User: Which surface of this ubiquitin from Gamsiella multidivaricata does the antibody Fv cover?

Target: IHVTTLTGAAMDINCNSSDTIRQVKKTIYVKGWIHPQRHALFFRSRELENDKALGDYKIRFGSTLRSVRYLRGG

Starting design: VH: QVQLQESGPGLVAPSQSLSITCTVSGFSLTDYSVNWVRQPPGKGLEWLGMIDNEGKTFYNSALKSRLSISKDNSKSQVFLKMNSLHTDDTARYYCARLHKTALDYWGQGTTVTVSS VL: DIVLTQSPASLSASVGETVTITCRASGNADGYVAWYQQKQGKSPQLLVYYADLLEDGVPSRFSGSGSGTQYSLKINSLQPDDFGSYYCQHMTDDSSTFGGGTKLEIK

Predicted starting complex, target first:
């Protein structure tokens, strides 16, 4: 899947439909990006819950997720 | 459930100091930044400053010399102090919680009138 | 140091119309723009954060858009309950500013 921000920064990560959003955030962090607690992931306009799987949202190969970085303290 | 409530003096004389307390519940000040915003009668919103979850403070550059923000995490209280008051400082003062990228919960605000 | 220029300053529209309020930033806001509604005598309420994300509980007739220096709030099918003032806000880790506001009056 592709993770992007409003500024257009992007990365590709390898995930299975059974992976939870928490695991996806860990994969992003391992690739040297943002800490799991410092952002939210969205599919289209829907915020993704950490305990749900990619398959629960019908997120498929080639889908784009959006990462929204929290501001200080939140 | 998240709540913020401001408490202030109501009426203050020019050249004196203003102290306002924001009491929060439903969240911890060690997890969230709290922001201060004011609104003069009939006018728009003006950001004053904030204190982050670690206690670091940031201020509106135009007001920085007169402002001080502090907190007591154990009492769930955030404090705003403004020195050298002018009648132009008459406003409704709000505290609000930062979550993600915006202020999602606001207090009801407290009116402060600066008058001789 | 970013200045937000919000327009129009006031606006009159009929129930059922669609209106757009704009917020121009003096520099790149990077999507960190929020929109608030303030009804007379009440505290502001968050409508949209991060340019285009709708806060929970806000009716879907509200939508935000924009990037870079240009941001907009659109209200479809105006309802009588929508009158009041609207503010955009830019926020960073260490600063914030509000637009000058837009007063929306329903005809």

Advisor: It covers a face of the sheet around target Phe42 and Val68, neighbouring loops bearing Leu6, Thr7 and Glu47, and the tail from Tyr70 to Gly74. Target Arg66, Arg69 and Arg72 add positive charge. HC and LC denote the antibody's heavy and light chains, each numbered sequentially. All structures and outcomes here are computed predictions, with none measured experimentally.

User: What happens with LC Tyr32 to Asp in CDR-L1, plus LC Asp52 to Gly and LC Leu53 to Asp in CDR-L2?

Advisor: These mutations are predicted to diminish binding greatly. In the template, the best design so far, LC Tyr32 hydrogen-bonds to the target Arg69 backbone and rests against Leu71. LC Asp52 pairs with target Arg66, and LC Leu53 lies on target Phe42. The variant cannot be placed reliably, perhaps because it gives up both nonpolar surface and a salt bridge.

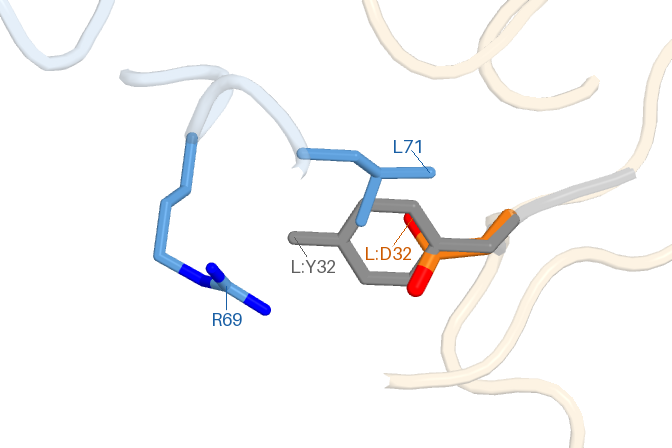
LC Tyr32 to Asp is overlaid on the earlier pose, with the old side chain gray, the new one orange, and target Arg69 and Leu71 blue. Each close-up shows one of several predicted models, with close polar atoms joined by dashes; the discussion ignores those that don't recur across predictions.

User: And LC Met91 to Val with LC Asp93 to Gln, in CDR-L3?

Advisor: The modelled interface deteriorates sharply. LC Met91 normally touches target Leu71, while LC Asp93 forms a salt bridge with target Arg69 and a hydrogen bond to the Arg72 backbone. Valine is shorter and glutamine is uncharged, so either could be responsible, but the variant has no dependable pose to inspect.

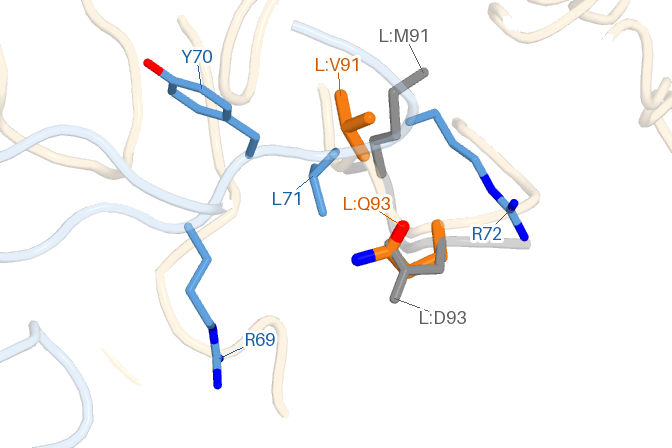
LC Met91 to Val and LC Asp93 to Gln appear with target Arg69, Leu71 and Arg72.

User: What about HC Leu98 to Gln in CDR-H3, with LC Tyr49 to Lys in the framework?

Advisor: This variant is predicted to bind far more weakly. The template sets HC Leu98 against target Leu71 and LC Tyr49 against target Phe42. Polar replacements plausibly suit these greasy partners poorly, though the new binding geometry is uncertain.

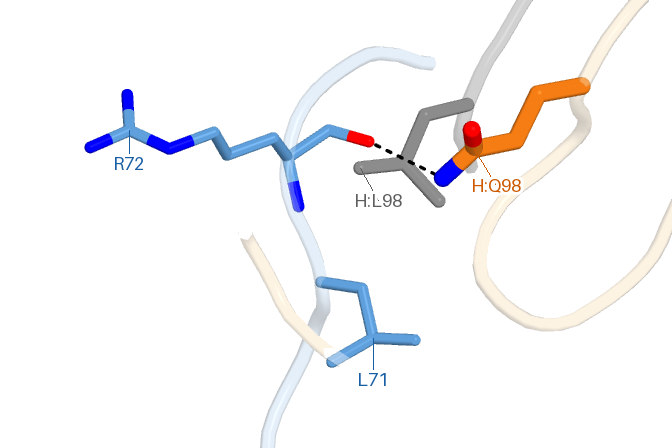
HC Leu98 to Gln is shown beside target Leu71 and Arg72.

User: How do HC Asp31 to Gln and HC Tyr32 to Asn in CDR-H1 fare, with LC Asp30 to His in CDR-L1?

Advisor: The modelled interface improves, and this becomes the template. Both HC positions only graze the target's terminal glycines, before and after, and LC His30 touches target Thr7 more lightly than the aspartate does. Elsewhere, HC Ser33 gains a hydrogen bond to the target Arg72 backbone and settles against Gly73. HC Lys100, however, loses its backbone bond to target Gly74, and HC Lys56 comes near the like-charged Arg72. The tail may sit better overall, but no single mutation can be credited.

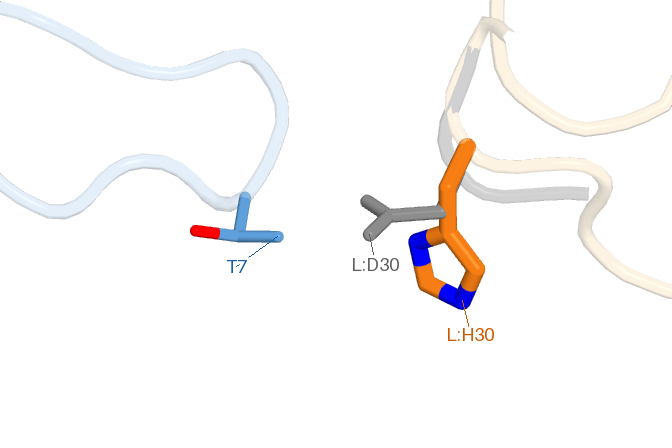
LC Asp30 to His is drawn with target Thr7.

User: What of HC Asp52 to Ala in CDR-H2, with LC Leu53 to Phe?

Advisor: The pair is predicted to diminish binding. HC Ala52 touches target Arg72 but cannot keep the salt bridge, which HC Glu54 now supplies. LC Phe53 spreads beyond target Phe42 to Ser45, Arg66 and Val68. That broader contact does not yield a net gain, and the template stands.

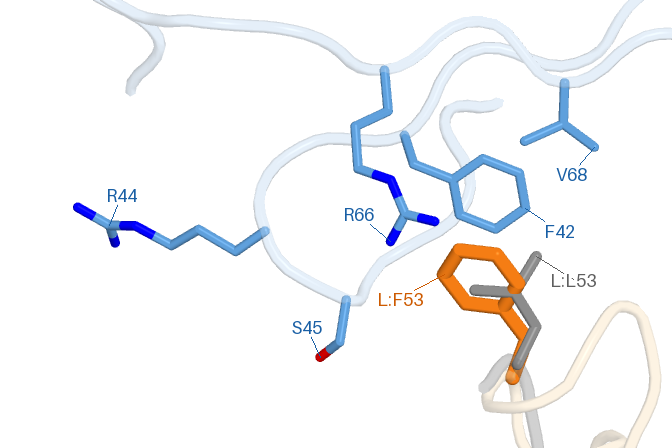
LC Leu53 to Phe is shown among target Phe42, Ser45, Arg66 and Val68.

User: And HC Asn32 to Ser with LC Leu53 to Val?

Advisor: This one is predicted to bind more weakly. HC position 32 stays peripheral, LC Val53 still meets target Phe42, and LC Tyr49 gains a hydrogen bond to target Glu47. Valine may fill the space less well than leucine, but the contacts offer no clear explanation.

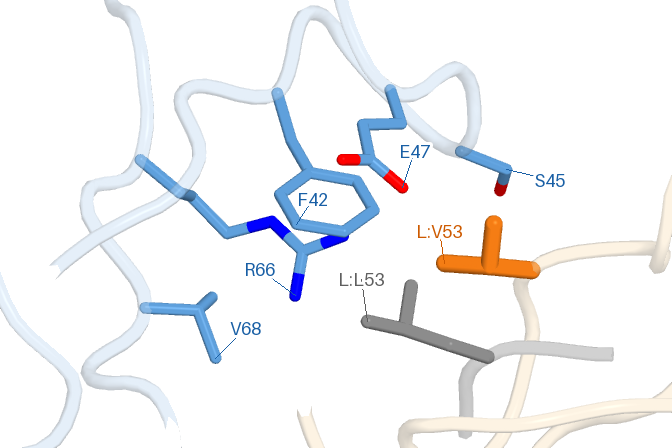
LC Leu53 to Val appears with target Phe42, Glu47 and Val68.

User: What follows from HC Ser33 to Thr with LC Asp93 to Glu?

Advisor: The modelled interface deteriorates. HC Thr33 keeps the hydrogen bond to target Arg72 but loses serine's hold on Gly73, and HC Leu98 slips off target Gly73 and Gly74. The longer LC Glu93 still bonds to Arg72 and reaches target Leu71. A looser grip on the tail's end may be the cost.

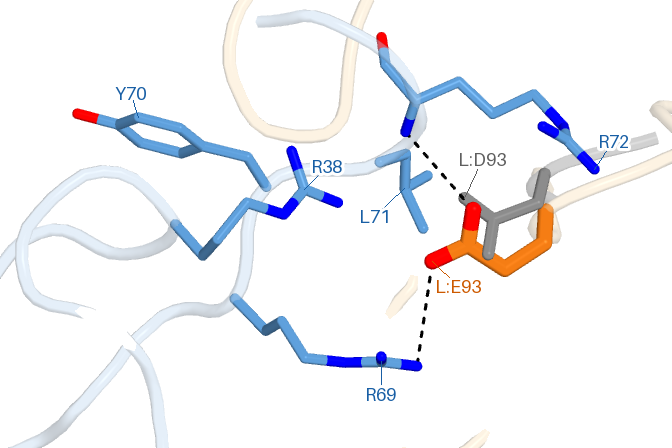
LC Asp93 to Glu is drawn near target Arg69, Leu71 and Arg72.

User: What about HC Thr101 to Ile in CDR-H3, with LC Tyr49 to Ser?

Advisor: Predicted binding is essentially unchanged, so the template stays. HC Ile101 leans on target Val68, which threonine only brushes, while LC Ser49 gives up faint contacts with target Phe42 and Glu47. HC Ser33 also loses its bond to the target Arg72 backbone, so gains and losses may cancel.

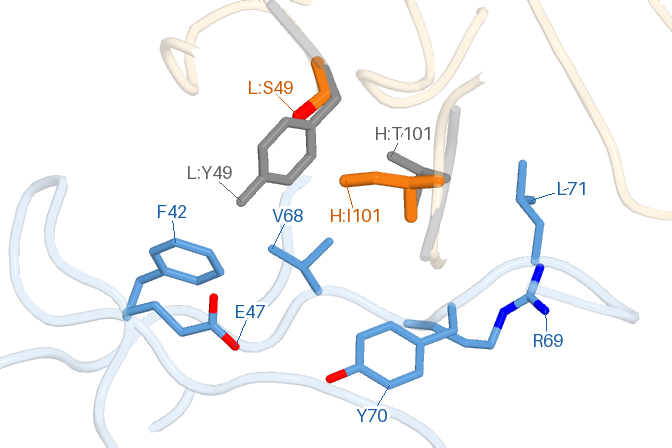
HC Thr101 to Ile and LC Tyr49 to Ser are shown with target Phe42, Glu47 and Val68.

User: And HC Asn32 to Val, HC Ser33 to Gly and HC Leu98 to Lys together?

Advisor: They are predicted to diminish binding severely. HC Asn32 is marginal in the template, but HC Ser33 and Leu98 both hold the target's tail. Glycine removes a hydroxyl, and lysine brings charge to a site beside target Leu71. Either could explain why no convincing complex emerges.

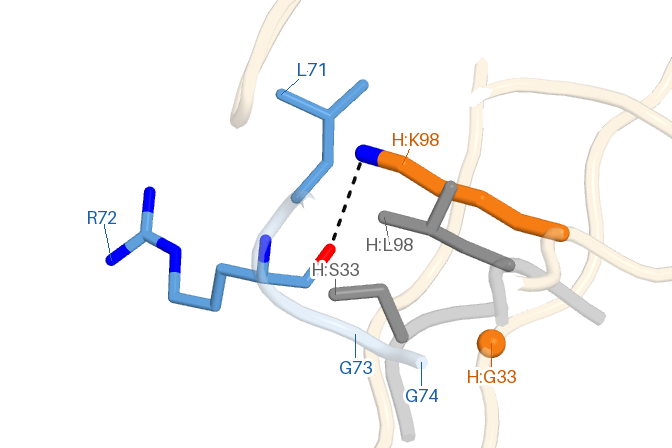
HC Leu98 to Lys and HC Ser33 to Gly appear with target Leu71 through Gly74.

User: What happens with HC Lys100 to Arg in CDR-H3, plus LC Met91 to Leu?

Advisor: This variant is predicted to bind more tightly and takes over as the template. HC Arg100 keeps lysine's salt bridge to target Glu47, its contact with Tyr70 and its backbone bond to Leu71. It adds a hydrogen bond to Tyr70, as suits arginine's broad, donor-rich tip. LC Leu91 preserves the nonpolar contact with target Leu71, while HC Asp52 loses its salt bridge to target Arg72. The added bond may help, though the mutations are not separated.

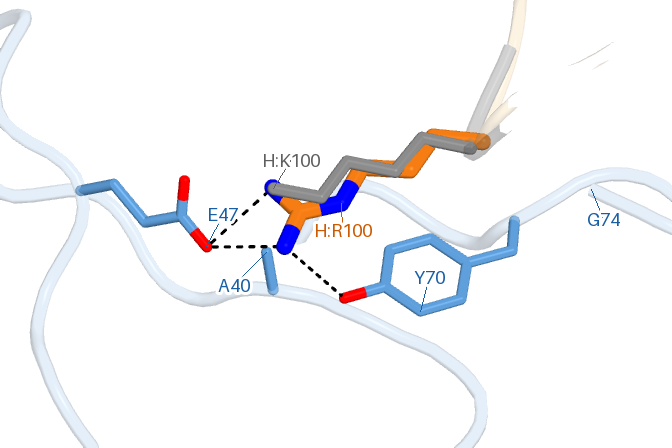
HC Lys100 to Arg is shown with target Glu47 and Tyr70.

User: How about HC Asn32 to Tyr, HC Asn53 to Asp in CDR-H2, and HC Arg100 to Lys?

Advisor: The modelled interface deteriorates greatly. HC Lys100 keeps the salt bridge to target Glu47 but lacks the hydrogen bond to Tyr70. HC Tyr32 remains peripheral, and HC Asp53 touches target Gly73 as asparagine does. Such modest contact changes do not account for so large a drop.

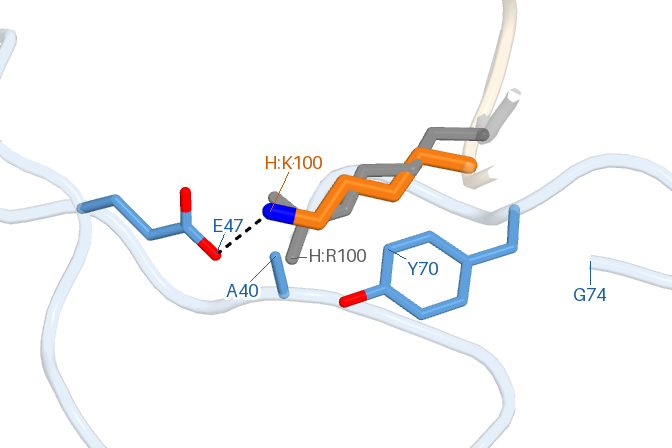
HC Arg100 to Lys is drawn beside target Glu47 and Tyr70.

User: And HC Ser33 to Thr with LC Leu53 to Tyr?

Advisor: The result is predicted to bind much more weakly. HC Thr33 retains serine's contacts this time, while LC Tyr53 extends from target Phe42 to Ser45, Arg66 and Val68, hydrogen-bonding to Arg66. Nothing in these contacts explains the loss, although both substitutions add bulk that may be hard to accommodate.

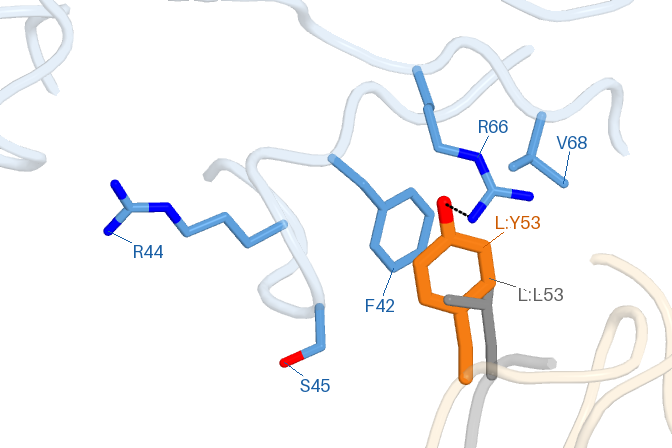
LC Leu53 to Tyr appears among target Phe42, Ser45, Arg66 and Val68.

User: What if HC Ser33 to Thr comes with LC Tyr32 to Phe?

Advisor: That combination is predicted to diminish binding steeply, and its pose is unresolved. Phenylalanine could still cover target Leu71, but it lacks the hydroxyl for bonding to the Arg69 backbone. That bond may matter, yet HC Thr33, at the site holding target Arg72 and Gly73, could also be responsible.

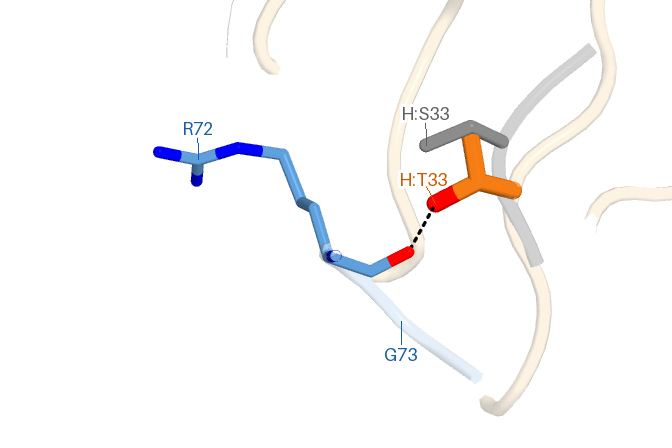
HC Ser33 to Thr is shown with target Arg72 and Gly73.

User: What about HC Asn32 to Ile, HC Asp52 to Ser, and LC Ala51 to Arg in CDR-L2?

Advisor: Here the modelled interface deteriorates badly. LC Ala51 has no lasting target contact, whereas arginine there approaches target Arg66 and probably repels it. HC Ser52 lies closer against target Arg72 but removes a nearby negative charge, and HC Ile32 only skims target Gly73. The added net positive charge likely suits this arginine-rich surface poorly.

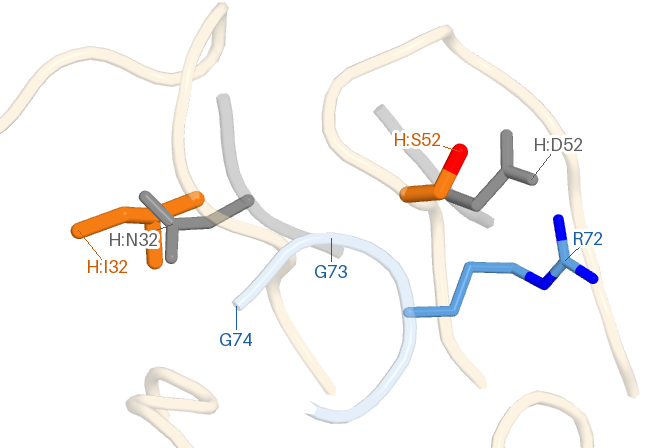
HC Asp52 to Ser and HC Asn32 to Ile are drawn with target Arg72, Gly73 and Gly74.

User: And HC Lys56 to Glu in CDR-H2, with LC Tyr49 to Ser?

Advisor: These mutations are predicted to boost binding, and both are kept. HC Glu56 only brushes target Arg72, but it replaces a positive charge close to that arginine. LC Ser49 drops a faint contact with target Phe42. Relief of repulsion is the likelier cause, since LC Ser49 also appears in the variant with no net change, though neither mutation is tested alone.

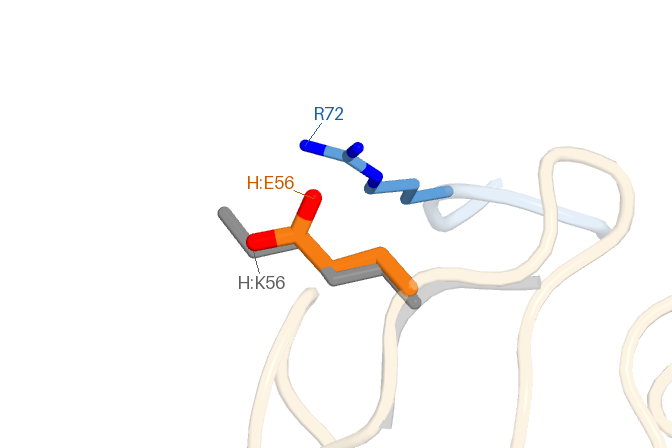
HC Lys56 to Glu is shown beside target Arg72.

User: Which design is best overall?

Advisor: That last variant is predicted to bind far more tightly than the starting design, with moderate confidence in its modelled interface. It carries HC Gln31, Asn32, Glu56 and Arg100, and LC His30, Ser49 and Leu91.

Final design: VH: QVQLQESGPGLVAPSQSLSITCTVSGFSLTQNSVNWVRQPPGKGLEWLGMIDNEGETFYNSALKSRLSISKDNSKSQVFLKMNSLHTDDTARYYCARLHRTALDYWGQGTTVTVSS VL: DIVLTQSPASLSASVGETVTITCRASGNAHGYVAWYQQKQGKSPQLLVSYADLLEDGVPSRFSGSGSGTQYSLKINSLQPDDFGSYYCQHLTDDSSTFGGGTKLEIK

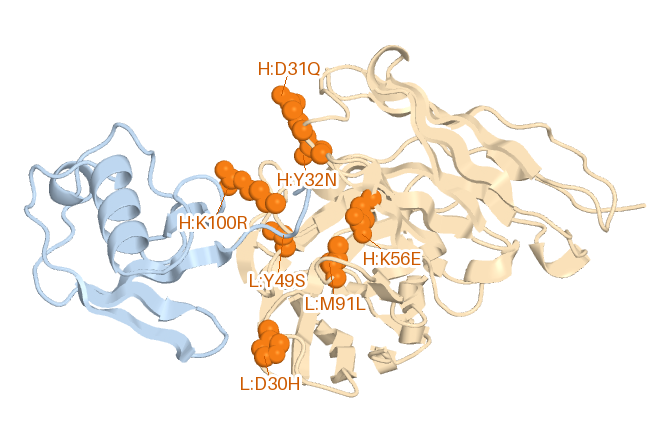
The whole final complex shows the target in pale blue and the binder in pale orange, with side chains that differ from the start as orange spheres.

User: So what does this target want from a binder?

Advisor: The predictions favor a close grip on the tail. HC Leu98, LC Leu91 and LC Tyr32 provide nonpolar surface around target Leu71, with the tyrosine also bonding to the Arg69 backbone. A small serine at HC 33 holds target Gly73, and arginine at HC 100 links target Glu47 and Tyr70. On the sheet side, LC Leu53 suits target Phe42, and LC Tyr50 covers target Leu6 and Val68.

They also favor acids facing the target's arginines: LC Asp52 at Arg66, LC Asp93 at Arg69, and HC Asp52 and Glu54 at Arg72. They disfavor positive charge near those arginines, polar residues at HC 98, threonine at HC 33, and each replacement tried at LC 53, even those making broader contact. Because every variant combines mutations, these preferences for individual positions remain inferences.